Q: The target is the bacterial CarD-like/TRCF RNAP-interacting domain-containing protein.

Target sequence: MNEEQTKRQRFPLGAWVRHPVHGRGRIVDYEGETYVTVFGNGVVQRIPSTFEGLALVESRDDEETSRLKRAVEEVLGDHGWIDVHLEMSPRWVGGMLVLTPGRQGTQSKEVPIEGFFKKLIGVREKLRVLEQKINNHPALSAEEKLELEGYLTRCYGSLTTFNVLFAEKESQFTGQVAD

Starting minibinder: SNAETPQDAGLPPEERRRNRRYRGRYLIFQVLDDRVAAHRASLYPNGRVDEDELIAVVEEIIEEFQ

A: Every structure and effect on binding described here is computed, not measured.

Q: Does the binder change R18→N + F29→E reduce affinity for the target?

A: Yes, predicted affinity falls sharply, so the start remains the baseline, the best design so far. The variant cannot be placed reliably. Binder F29 originally rests against target L13, G14, R26 and V28, where burying a charge may be costly, though neither swap is tested alone.

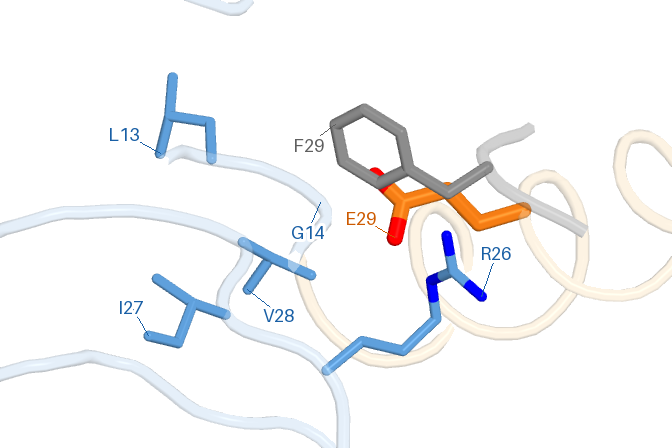
F29→E overlaid on the earlier pose, with the old side chain gray, the new one orange, and target L13, G14, R26 and V28 blue. Dashes in these pictures mark polar contacts in a single prediction; the text goes by what most predictions agree on, which may be fewer bonds.

Q: Does N19→S + R21→K favour binding or disfavour it?

A: It disfavours it in the model. The shorter S19 loses target V44, and K21 keeps target W81 but drops arginine's hydrogen bond to the G80 backbone. Either loss could contribute.

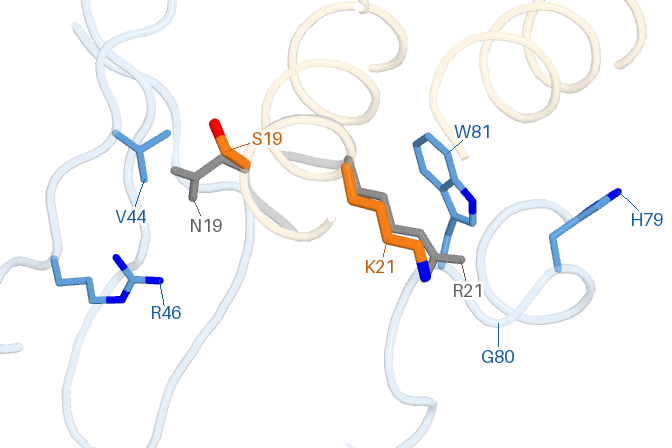
N19→S + R21→K beside target V44, G80 and W81.

Q: Is the N2→F + D33→A variant a poorer binder than the baseline?

A: No, it is predicted to bind better and becomes the baseline. F2 settles against target G42, where asparagine had no stable contact, and binder T5 joins it. That may outweigh losing D33's hydrogen bond to target W16 and salt bridge to R26.

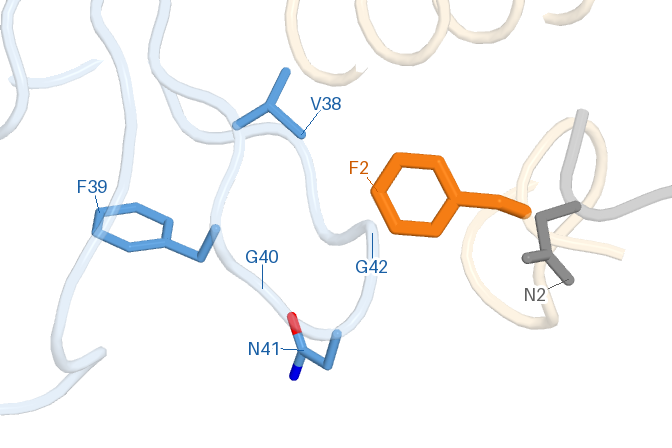
N2→F near target G40, N41 and G42.

Q: Does Q30→S + L32→P reduce affinity?

A: Yes, computed affinity drops steeply, and no dependable pose emerges. In the baseline, Q30 hydrogen-bonds to target R26 and L32 lies against target L68 and K69. Proline plausibly disrupts the binder's first helix, although serine may share the blame.

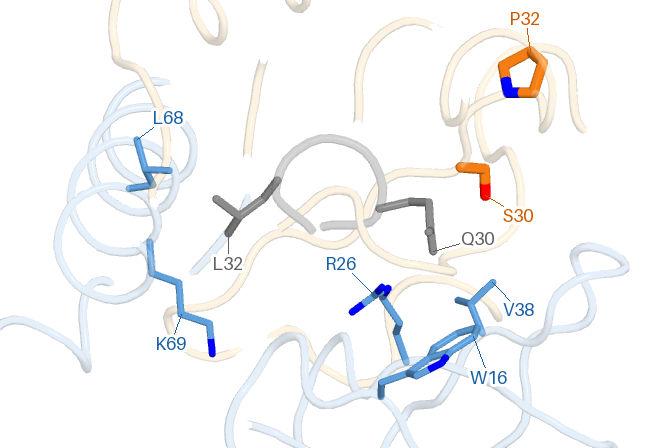
Q30→S + L32→P overlaid on the earlier pose, near target R26, L68 and K69.

Q: Does R25→I + F29→Y help binding or hinder it?

A: It helps in the prediction, and both swaps carry forward. I25 gives up arginine's backbone hydrogen bonds and salt bridge to target D29, yet stays against target V28, W81 and I82, a hydrophobic patch that may suit it. Y29 adds a hydrogen bond to target E73.

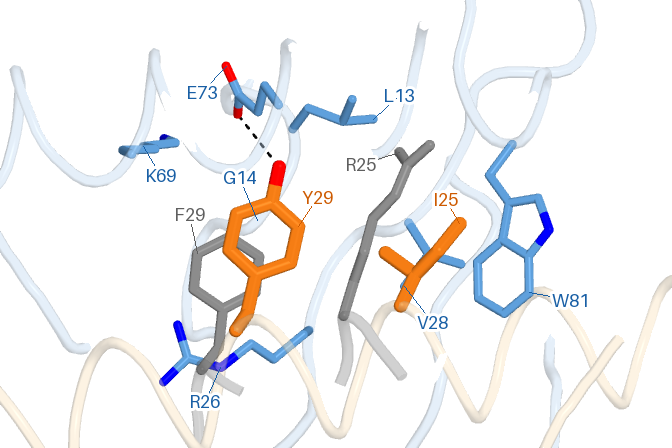
R25→I + F29→Y among target V28, E73 and W81.

Q: Does Q7→F + Y22→F make a poorer binder?

A: No, an equivalent one in the model, so the baseline stands. F7 trades target V44 for N41 while keeping V43. F22 loses the hydrogen bond to target D29 but retains the ring's packing, suggesting the hydroxyl is dispensable.

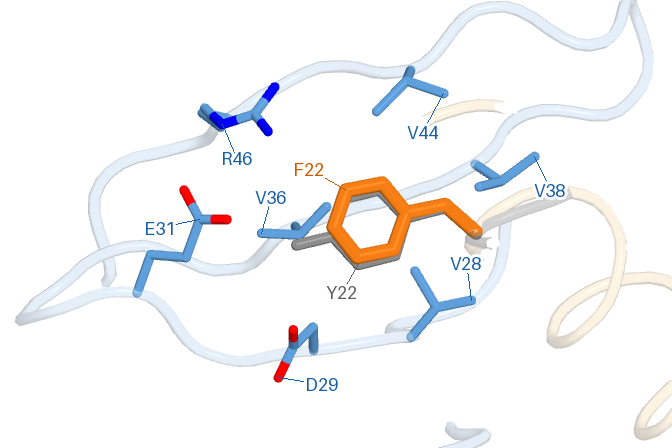
Y22→F beside target V28, D29, V36 and V44.

Q: Does R35→Q + E59→L lower affinity?

A: No, predicted affinity seems steady. Binder position 35 has no lasting target contact either way. L59 only grazes target V75 and H79, giving up glutamate's packing there and its H79 hydrogen bond at no apparent cost.

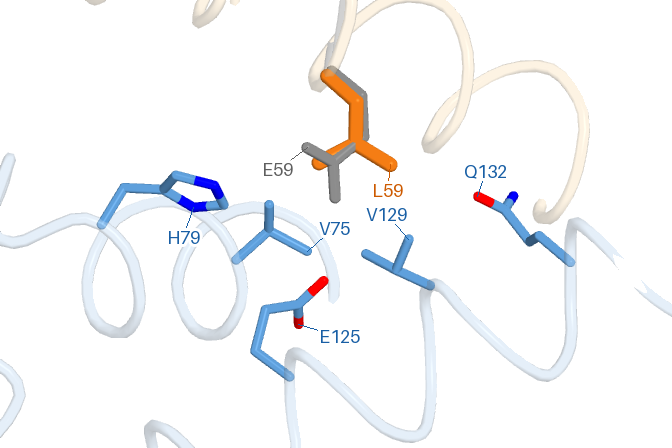
E59→L near target V75 and H79, with the old binder overlaid on the new pose.

Q: Does Q30→V + S42→G favour binding or disfavour it?

A: It favours predicted binding, giving a new baseline. Local contacts don't explain why: V30 loses packing on target W16 and the hydrogen bond to R26, while binder position 42 has no stable contact. Elsewhere, binder R23, H39 and R40 gain contacts with target V44, E64 and R60, respectively.

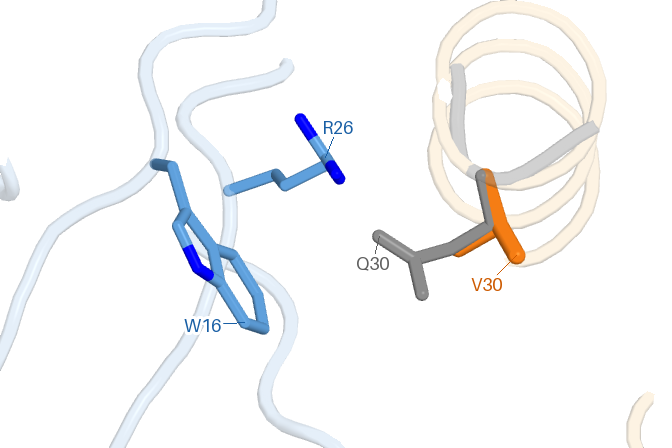
Q30→V beside target W16 and R26.

Q: Is I25→V + I61→V a poorer binder than the baseline?

A: No, it is modelled as equivalent and is not kept. V25 still meets target V28 and W81 and adds I82, so a smaller branched side chain seems adequate. Binder position 61 skims target W81 in both versions.

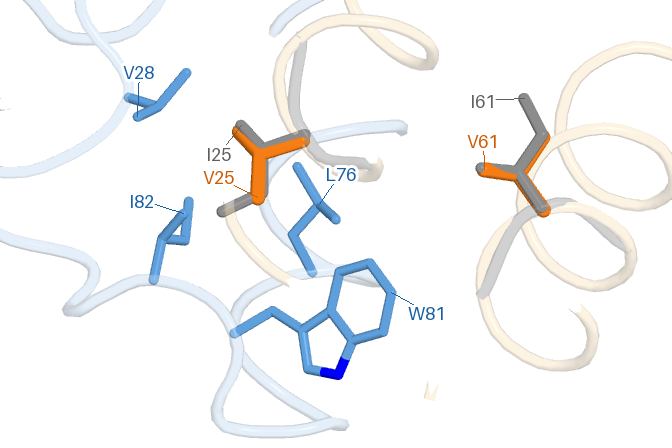
I25→V + I61→V near target V28, W81 and I82.

Q: Does Q7→D + Y29→F reduce affinity?

A: No, computed affinity holds about level. D7 loses the hydrogen bond to the target's V44 backbone. F29 loses the one to target E73, but stays on R26 and reaches L76. Neither bond appears essential.

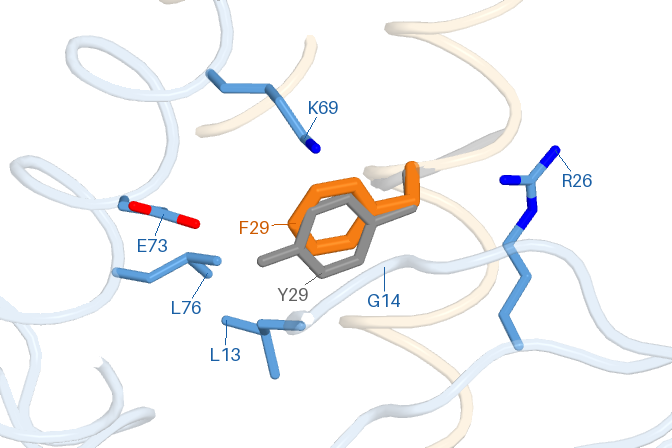
Y29→F among target R26, E73 and L76.

Q: Does I25→L + Y26→R help binding or hinder it?

A: It greatly hinders it in the model. Binder Y26 lies across target R26, V38 and F39, whereas arginine moves to G42, perhaps repelled by the target's R26. L25 keeps its target neighbours and adds L76, but may also contribute to the drop.

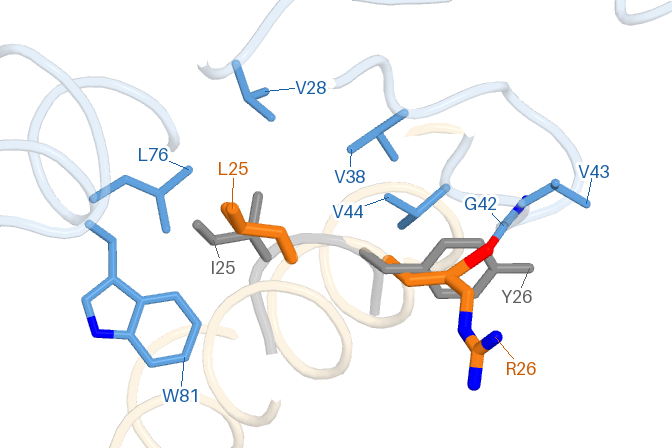
I25→L + Y26→R near target V28, V38, G42 and W81, with the old binder overlaid on the new pose.

Q: Does T5→V + E63→A make a poorer binder?

A: No, it is expected to bind about equally well. V5 touches target G42 as the similarly shaped threonine does, and binder position 63 has no consistent contact before or after.

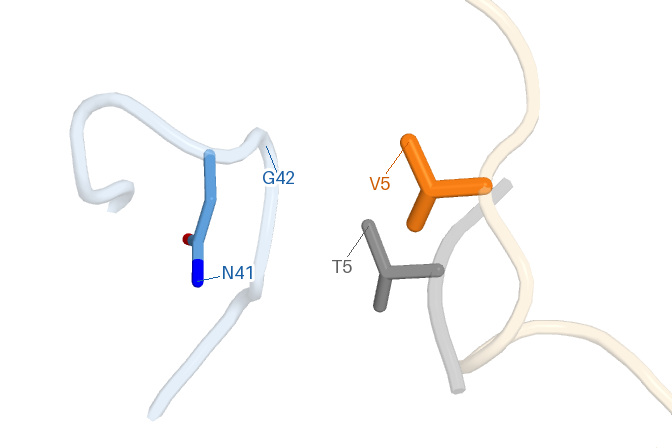
T5→V beside target N41 and G42.

Q: Does L32→E + L54→I lower affinity?

A: Yes, predicted affinity is much lower. E32 leaves target L68 and sits against K69 and V72, while I54 keeps target L68 but loses V72. A charge on this largely hydrophobic helix face and the thinner packing are both plausible causes.

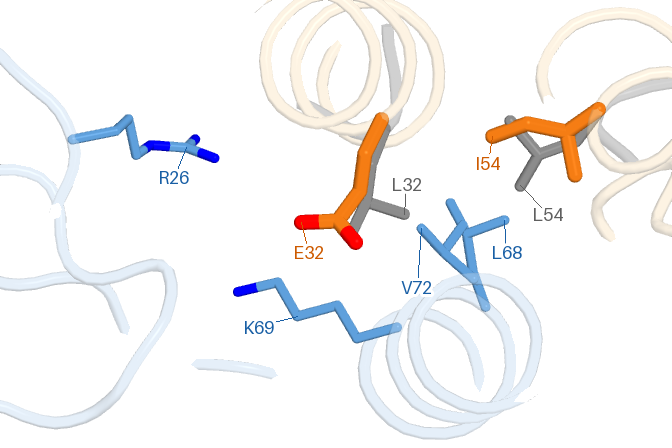
L32→E + L54→I beside target L68, K69 and V72.

Q: Does V30→Q + E59→L favour binding or disfavour it?

A: Neither, the prediction suggests. Q30 recovers its contacts with target W16 and R26, and L59 again loses the hydrogen bond to target H79. This step cautions against crediting valine alone for the gain from Q30→V + S42→G.

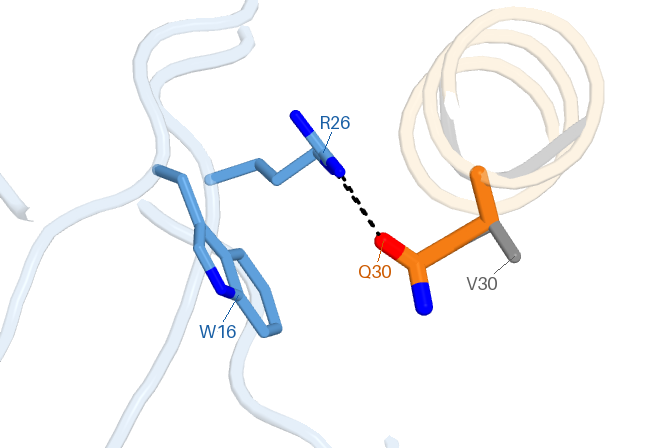
V30→Q beside target W16 and R26.

Q: Is F2→S + I25→L a poorer binder than the baseline?

A: Yes, far poorer in the model. S2 lets go of target G42, as does binder T5, while L25 adds target L76 and I82. Both steps containing L25 fare badly, so its shape may fit poorly, but each includes another swap that removes a ring.

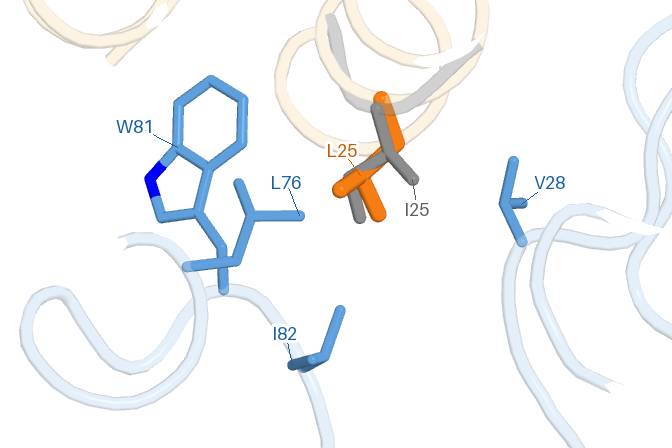
I25→L among target V28, L76, W81 and I82.

Q: Does Y29→F + E64→A reduce affinity?

A: No, predicted affinity seems unchanged. F29 forgoes the hydrogen bond to target E73 and rests on R26, V72 and L76, again suggesting that the ring matters more than the hydroxyl. Binder position 64 makes no stable contact either way.

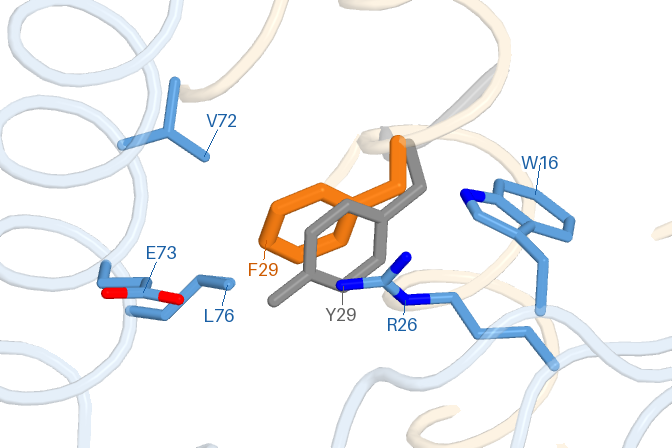
Y29→F near target R26, V72, E73 and L76, with the old binder overlaid on the new pose.

Q: Does Q7→A + E59→L help binding or hinder it?

A: Neither, as modelled. A7 loses target V44 and only brushes V43, and L59 cannot hydrogen-bond to target H79. Both polar side chains again look optional.

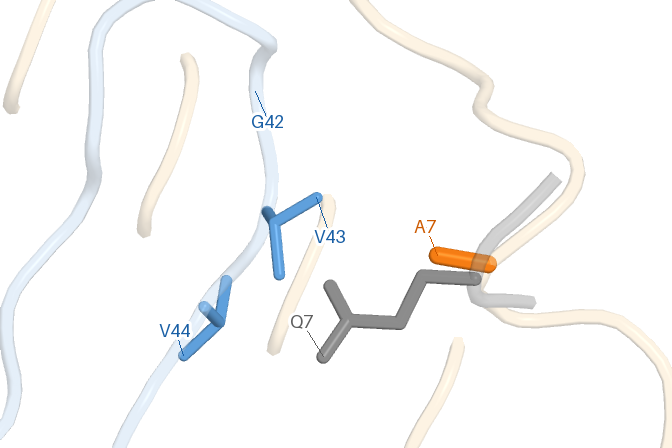
Q7→A near target G42, V43 and V44.

Q: Does Y22→I + V30→D make a poorer binder?

A: Yes, it is predicted to bind less well. I22 keeps target V28, V36 and V44 but loses D29 entirely, and D30 lacks even valine's slight contact with target R26. Since phenylalanine is tolerated at binder position 22, the missing ring may matter, though aspartate is also a poor helix former.

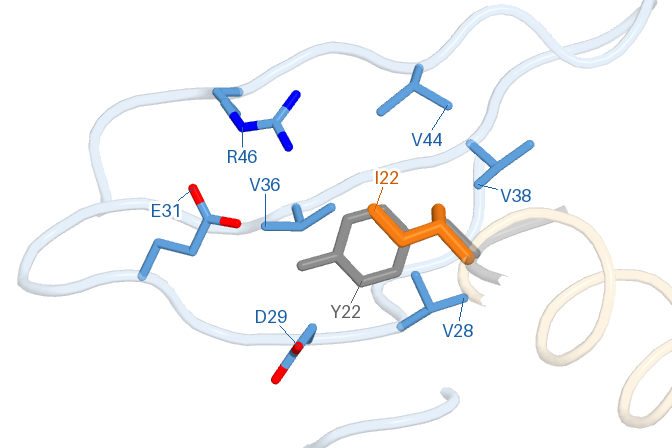
Y22→I beside target V28, D29, V36 and V44.

Q: Which design comes out best overall?

A: The one carrying N2→F + R25→I + F29→Y + Q30→V + D33→A + S42→G. It is predicted to bind far better than the start, with a confidently modelled interface.

Its sequence: SFAETPQDAGLPPEERRRNRRYRGIYLIYVVLADRVAAHRAGLYPNGRVDEDELIAVVEEIIEEFQ

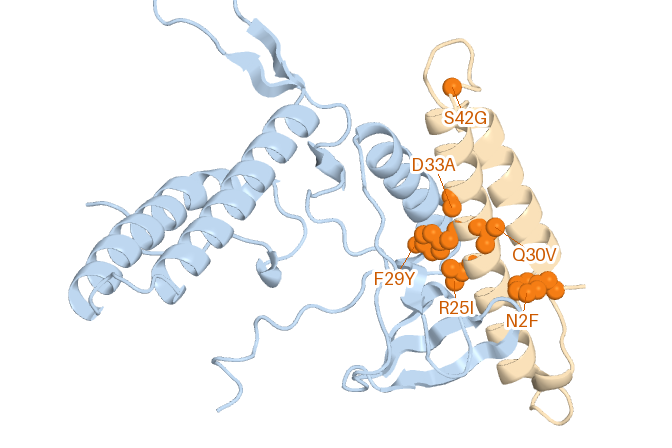
The whole final complex, with the target pale blue, the binder pale orange and side chains that differ from the start as orange spheres.

Q: What does this target want from a binder?

A: The predictions favour an aromatic and hydrophobic face on the binder's first helix, though paired swaps leave each position's role an inference. That means a ring at 22 against target V28, D29, V36 and V44, tyrosine at 26 against target V38 and F39, and tyrosine or phenylalanine at 29 beside target R26. Isoleucine or valine suits position 25, next to target W81. Leucines at 32 and 54 cover the target helix around L68, and phenylalanine at 2 rests on target G42.

Side-chain hydrogen bonds from binder positions 7, 22, 29 and 59 seem dispensable, whereas N19 and R21 are best kept. The predictions favour avoiding acidic residues at binder positions 29 and 32, proline within the first helix, arginine at 26 and possibly leucine at 25.